A glutamate on a β-strand, with leucine and isoleucine side chains nearby and an acidic loop close at hand, marks this site on a DUF2750 domain-containing protein from Aeromonadales. The binder is a nanobody. All structures and effects on binding described here are computed, not measured.

Target sequence: MAKLTEKEYEAIQSLNAEYRQAMFMRVAKEENGFYILADSEGPLILEDTEEDEDHNIFSILPVWSHEELAAGYAEKNSMEGFKPQFVTTQVWNEKWVPAFREQQNVLIGFMPISDKDFSVESPIEF

Starting nanobody: QVQLVESGGGMVQPGGSLRLSCAASGFLIRVYAMSWVRRAPGKGPEWVSYIGSFGGRTIYADSVKGRFTISRDNAKNTLYLQMNSLKPEDTALYYCARHDRLNKNAIAYWGQGTQVTVSS

Structure prediction before any mutation:
């Protein structure tokens, strides 16, 4: 599923975080992969923005079901140099998940759009 | 080439203030979490303050809370540490540090440091 129509893109912007996560899970399974944003040095990593006394700071890897959604996020948030990159579920399950679990402070952020809430989970296989 | 150059250190009396700067090159400072770390004479490194990537939170060691303020100017690609109410125990070589993008406990890059000396 390489392309979204403009209508589909706009419709996704109106879905809540739970529906966007469900869409991601279905599409990533169907396409055997998903998109991240990356620059010349590696993936875009966001930070948990909770403001509490806890000194635990979690890294968030944002993921998208479609290239256009990732690209749109980078454009809207002025993330110059970051471009969509496809990750296969095989590489994700075999390389990324084990590495992220070893670090223990990484979450997956599903389908971020602009400033809206998005769901997070611990690294899991897809 | 990643480079971090600290400046703004000097000698100051107890109760005084200093502002440290860290000029970054070879990367965009807003993309990475950054810290100030200090090393007092004959001691190991002590983490001082942290600022998260992309408008993330700021965190301070208990010994400096309320006295020090970390900030950055993304347009100038520069990190700052405002130090107020300085005490003799703040005497140290202060380093600007860039955290690994993914592993927050890993620091791979830091500069030569800038000396802060607080004495009567």
């Amino acid at each position: 599923m390489a392309k979204l129509t403009e209508k589909e893109y706009e419709a996704i912007q109106s879905l809540n975080a739970e529906y966007r996560q469900a869409m991601f899970m279905r599409v990533a399974k169907e396409e055997n992969g998903f998109y991240i944003l990356a620059d010349s040095e590696g993936p875009l990593i966001l930070e948990d923005t909770e403001e509490d006394e806890d000194h635990n700071i979690f890294s968030i890897l944002p993921v998208w079901s479609h290239e256009e959604l990732a690209a749109g996020y980078a454009e809207k948030n002025s993330m110059e140099g970051f471009k969509p990159q496809f990750v296969t579920t095989q590489v994700w399950n075999e390389k990324w998940v084990p590495a992220f679990r070893e670090q223990q402070n990484v979450l997956i952020g599903f389908m971020p759009i602009s400033d809206k809430d998005f769901s997070v989970e611990s690294p899991i296989e897809f | 080439q990643v480079q971090l150059v600290e400046s703004g250190g000097g000698m100051v009396q107890p109760g005084g203030s200093l502002r440290l700067s860290c000029a970054a090159s070879g990367f965009l400072i807003r993309v990475y979490a950054m810290s100030w770390v200090r090393r007092a004479p004959g001691k190991g490194p002590e983490w001082v303050s942290y600022i998260g990537s992309f408008g993330g939170r700021t965190i301070y060691a208990d010994s400096v809370k309320g006295r020090f303020t970390i900030s950055r100017d993304n347009a100038k690609n520069t990190l700052y540490l405002q130090m107020n109410s300085l005490k003799p125990e703040d005497t140290a070589l202060y380093y600007c540090a860039r955290h690994d993008r993914l592993n927050k406990n890993a620091i791979a890059y830091w500069g030569q440091g800038t000396q802060v000396t607080v004495s009567s």

Residues are numbered sequentially along each chain, not by an antibody scheme. Each variant is made from the running best, initially the starting nanobody, and compared with it.

## Variant 1: R30N and L102E

In CDR1, R30 hydrogen-bonds to the backbone of target S78. In CDR3, L102 rests against target F100, Q103 and V106. Changing them to asparagine and glutamate is predicted to impair binding.

N30 makes no lasting contact, while E102 keeps a backbone bond to target S59 but shifts its packing to target I45. The lost bond and a charge in nonpolar surroundings may both contribute.

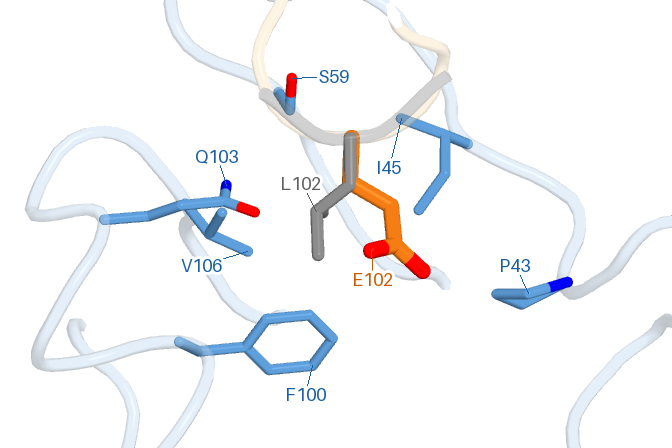
L102E is shown near target F100, Q103 and V106, with the old side chain gray, the new one orange and target residues blue. In every panel, a dashed line is a polar contact in that particular model; the text follows the consensus of the predictions, so the two can differ.

## Variant 2: G52R, R57F and L102M

In CDR2, G52 grazes target E47 and R57 bonds to the backbone of target E50 and N56. Both change, along with L102 beside target F100. The result is expected to be a weaker binder.

R52 gains a salt bridge to target D115, F57 lies against target T49 and E51, and M102 meets target P43, I45 and F100. These gains apparently fail to repay the loss of R57's bonds and leucine's fit.

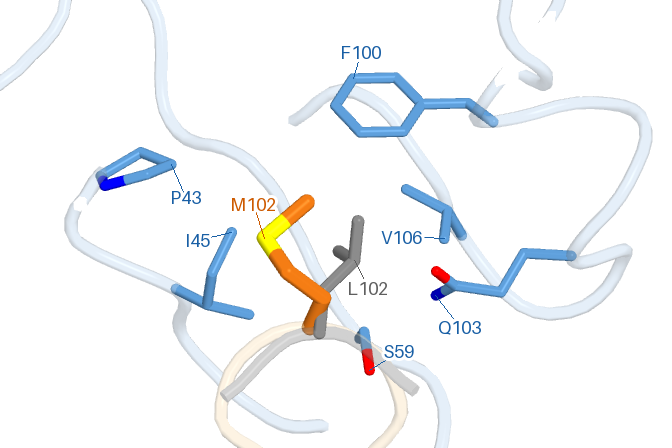
L102M is shown among target P43, I45, F100 and V106.

## Variant 3: A33G, G52I and K104P

Binder A33 has no stable partner, G52 brushes target E47, and K104 skims target E47, I57 and S59. Together, the changes leave predicted binding essentially unchanged, and they are not kept.

I52 now packs against target E47 and P104 against target I57, but binder R101 loses its salt bridge to target E41. Gains and losses may cancel.

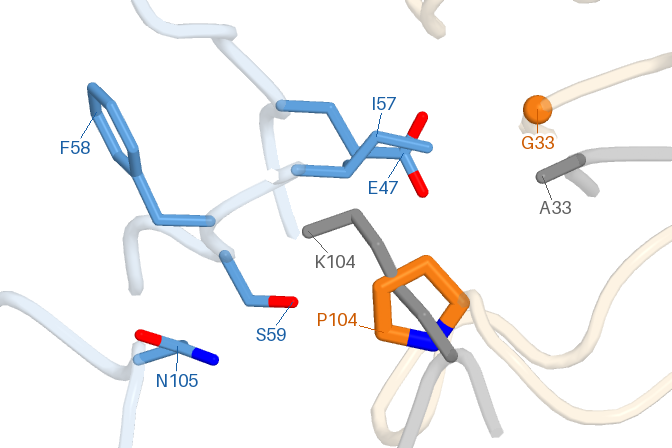
K104P and A33G are shown near target E47, I57 and S59.

## Variant 4: Y50F, F54S and R98I

Binder Y50 hydrogen-bonds to target E47, F54 sits on target L44, L46 and M79, and R98 forms a salt bridge with target E41. Replacing all three is predicted to impair binding severely.

No reliable pose emerges, so the new contacts are unknown. Removing a hydroxyl, an aromatic ring and a charge probably weakens several anchors at once.

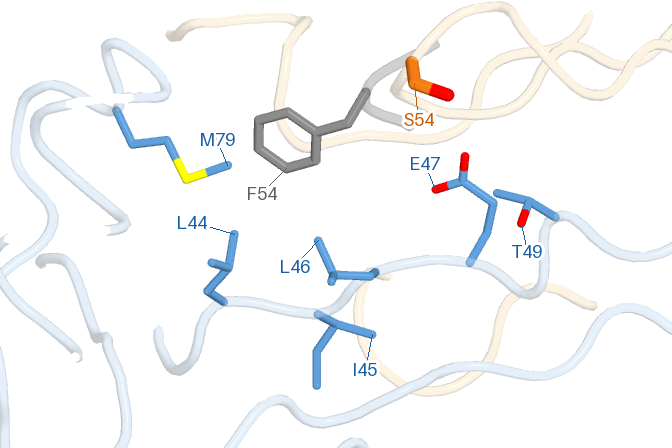
F54S is shown beside target L44, L46 and M79.

## Variant 5: Y50Q, G56M and R101K

Binder Y50 touches target E47 and I57, while G56 only just reaches E47. R101 pairs with target D39 and E41 and bonds to the backbone of target G42 and P43. This variant is expected to be a much weaker binder.

Its placement is uncertain. Lysine keeps the charge but cannot reproduce arginine's flat array of hydrogen-bond donors, a plausible cost that cannot be separated from the other changes.

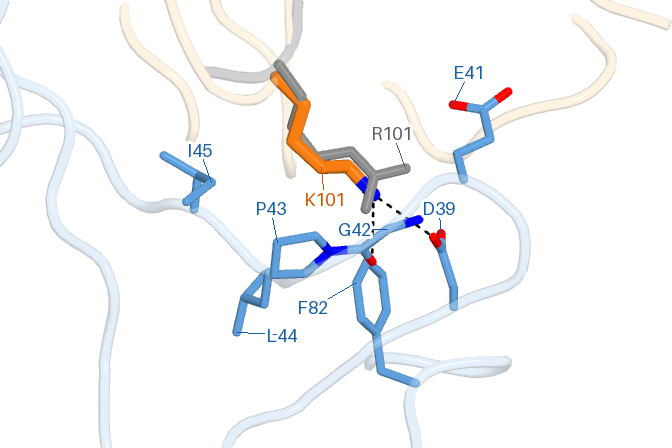
R101K is shown with target D39, E41, G42 and P43.

## Variant 6: Y50P and R98S

These changes remove the tyrosine bonded to target E47 and an arginine paired with target E41. Predicted binding is greatly impaired.

The complex cannot be modelled with confidence, even with binder F54 and R101 intact. The lost polar contacts may be responsible, and proline could also distort the nanobody's strand.

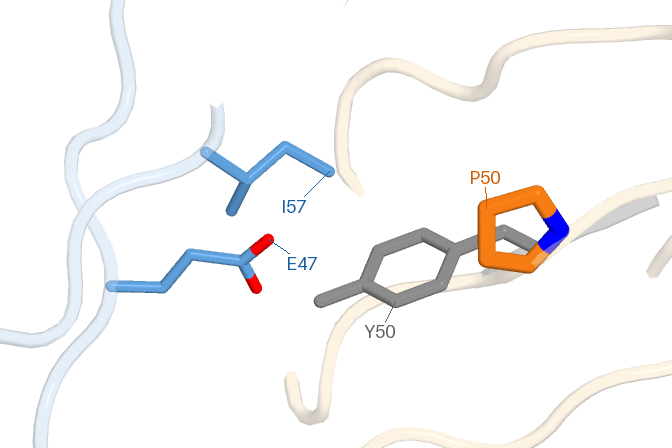
Y50P is shown near target E47 and I57, with the variant laid onto the earlier design's pose.

## Variant 7: F54H and R101A

Binder F54 covers the target's L44, L46 and M79 patch, and R101 grips the acidic loop. With histidine and alanine in their places, a far weaker binder is expected.

There is no dependable pose to inspect. Histidine is more polar than phenylalanine and alanine cannot form salt bridges, so either could be costly.

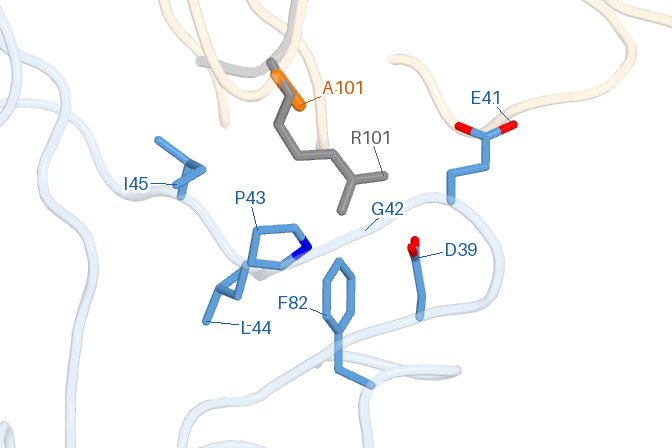
R101A is overlaid on the earlier design's pose beside target D39, E41 and F82.

## Variant 8: G52N, R57L and R101I

Binder G52 lies at the edge of target E47, R57 bonds to target backbone, and R101 engages target D39 and E41. The changes are predicted to impair binding sharply.

The pose is again unresolved. Leucine and isoleucine offer neither charge nor side-chain hydrogen bonds, which likely suits this acidic surface poorly.

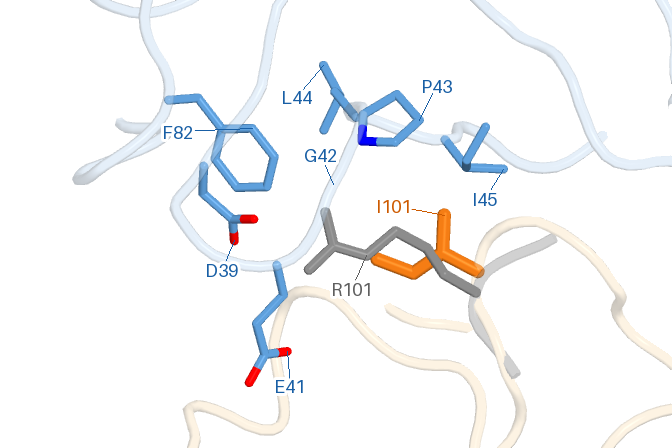
R101I is overlaid on the earlier design's pose near target D39, E41 and I45.

## Variant 9: G52I and R57K

Isoleucine replaces the glycine that grazes target E47, and lysine replaces the arginine bonded to the backbone of target E50 and N56. This pair is predicted to improve binding, and the variant becomes the running best.

I52 packs against target E47, while K57 forms a salt bridge with target D48 and bonds to the backbone of target T49. Closer engagement of this stretch seems to outweigh the loss of binder R101's salt bridge to target E41.

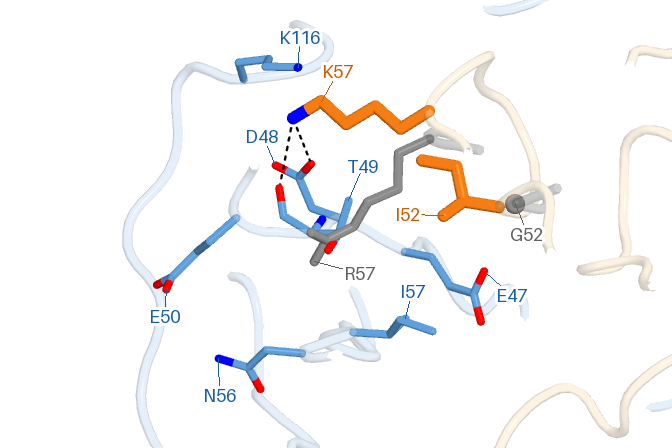
R57K and G52I are shown along target E47, D48 and T49.

## Variant 10: S53N and K104P

In the running best, S53 bonds through its backbone to target E47, and K104 forms a salt bridge with the same glutamate. Changing both is expected to give a much weaker binder.

N53 reaches the backbone of target I45 and E47, and P104 rests on target E47 and I57. However, that glutamate loses both the salt bridge and its hydrogen bond from binder Y50, which may leave its charge poorly compensated.

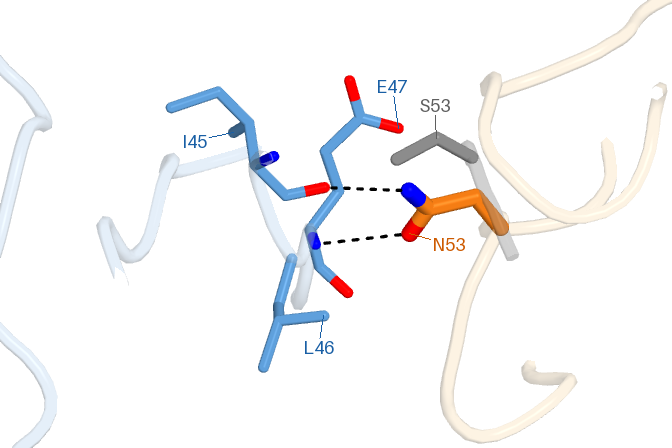
S53N is shown next to target I45, L46 and E47.

## Variant 11: A33G, G55N and K104P

Binder A33 lightly touches target E47, G55 has no persistent contact, and K104 pairs with target E47. A stronger binder is expected, and all three changes join the running best.

N55 hydrogen-bonds to target D48 and the backbone of E47, P104 leans on target I57, and G33 stays marginal. Binder Y50 keeps its bond this time. The asparagine's bonds plausibly help, though no variant tests them alone.

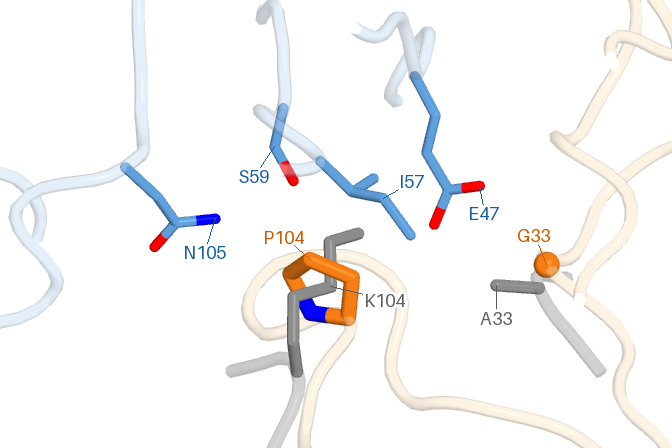
K104P and A33G are shown with target E47, I57 and N105.

## Variant 12: I52G and S53A

Binder I52 now nestles among target E47, D48, T49 and I57, and S53 keeps its backbone bond to target E47. Trimming both is predicted to impair binding heavily.

A53 preserves that bond, but G52 hardly reaches the target, and binder K57 loses its salt bridge to target D48. The isoleucine may both fill space and brace CDR2.

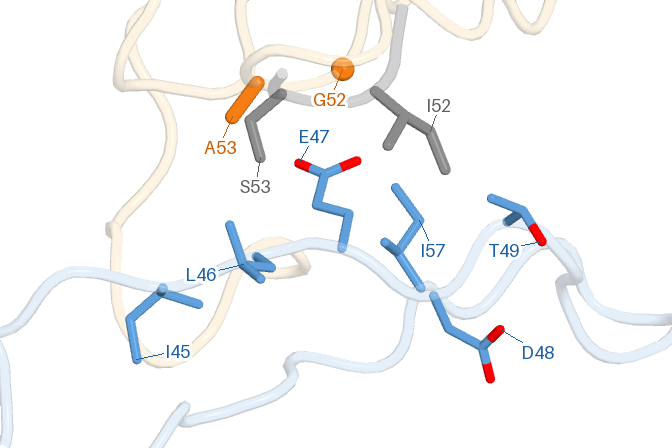
I52G and S53A are shown beside target E47, D48, T49 and I57.

## Variant 13: F54P

The phenylalanine lying on target L44, L46 and M79 becomes proline. This single change is expected to make a weaker binder.

P54 still touches target L46 and M79 but not L44, and binder N55 and K57 each lose a polar contact. Proline probably covers too little of the patch and alters the loop's shape.

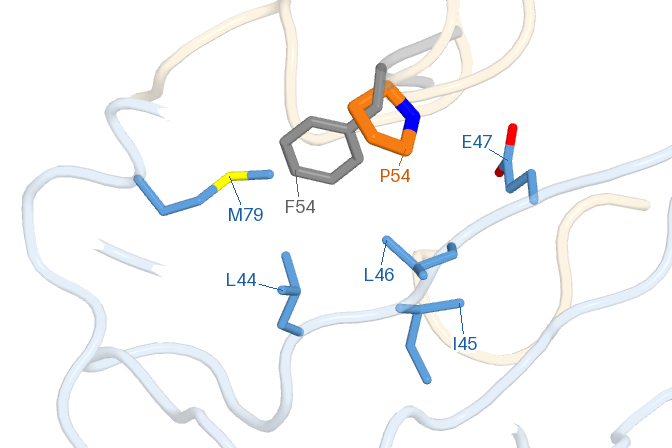
F54P is shown against target L44, L46 and M79.

## Variant 14: S53N

Binder S53, whose backbone bonds to target E47, becomes asparagine with no accompanying change. It is predicted to improve binding and is carried forward.

N53 retains that bond and adds side-chain bonds to the backbone of target I45 and E47, likely fastening CDR2 to the strand. The much poorer variant 10 differs from this design only in lacking A33G and G55N, so the benefit appears to depend on its surroundings.

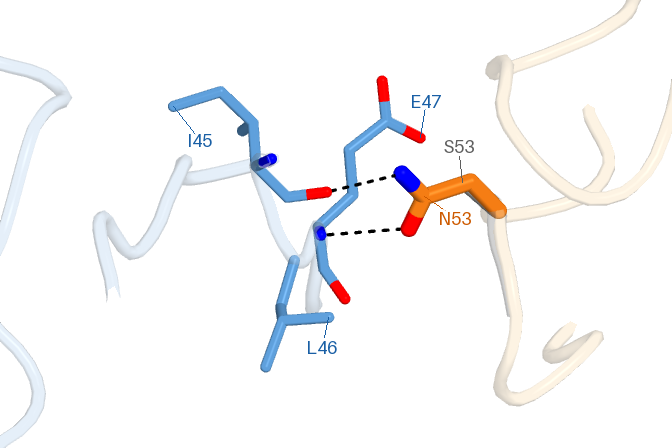
S53N is shown alongside target I45, L46 and E47.

## Variant 15: G33F and R101Y

Binder G33 skims target E47. R101 pairs with target D39, bonds to the loop's backbone and lies against target E41, I45 and F82. Aromatic rings at both positions are predicted to impair binding drastically.

No trustworthy pose results. Tyrosine cannot replace the salt bridge, and phenylalanine may crowd target E47.

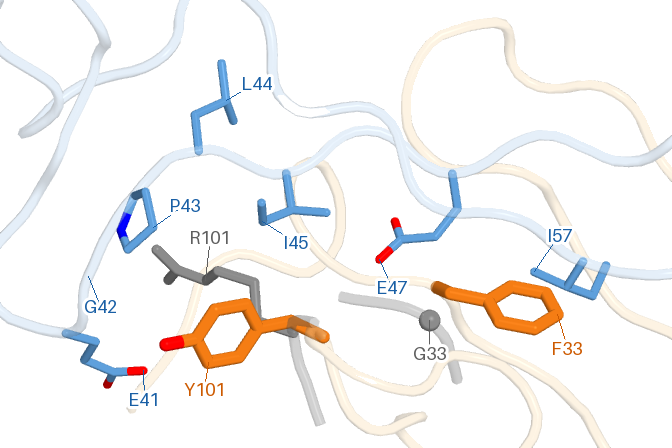
R101Y and G33F are shown near target E41, P43, I45 and E47.

## The resulting design

The overall best is variant 14, carrying A33G, G52I, S53N, G55N, R57K and K104P. Its interface is modelled confidently, and it is expected to be a much stronger binder than the starting nanobody.

Final sequence: QVQLVESGGGMVQPGGSLRLSCAASGFLIRVYGMSWVRRAPGKGPEWVSYIINFNGKTIYADSVKGRFTISRDNAKNTLYLQMNSLKPEDTALYYCARHDRLNPNAIAYWGQGTQVTVSS

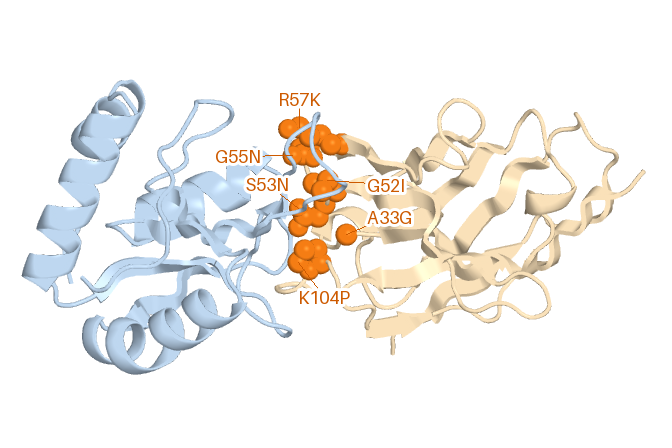
The final complex is shown with the target pale blue, the binder pale orange and side chains that differ from the start as orange spheres.

## What this target wants

Along the target's I45 to T49 stretch, the predictions favor a close-fitting CDR2: a branched hydrophobe at 52, hydrogen-bonding amides at 53 and 55, and a lysine at 57 facing target D48. Binder G33 and P104 accompany this set, with no separately established benefit.

They also favor keeping the original anchors. Binder Y50 supplies a hydroxyl for target E47, F54 an aromatic ring for target L44, L46 and M79, and L102 a nonpolar side chain for target F100 and V106. Arginines at 98 and 101 serve the acidic loop. Every variant replacing Y50, R98 or R101 fares far worse in prediction, though always alongside other changes.

The predictions argue against stripping polar partners from the target's acidic residues, shrinking binder positions 52 or 54, and, more tentatively, placing a charge at 102. They also caution against discarding a change such as S53N after one poor combination.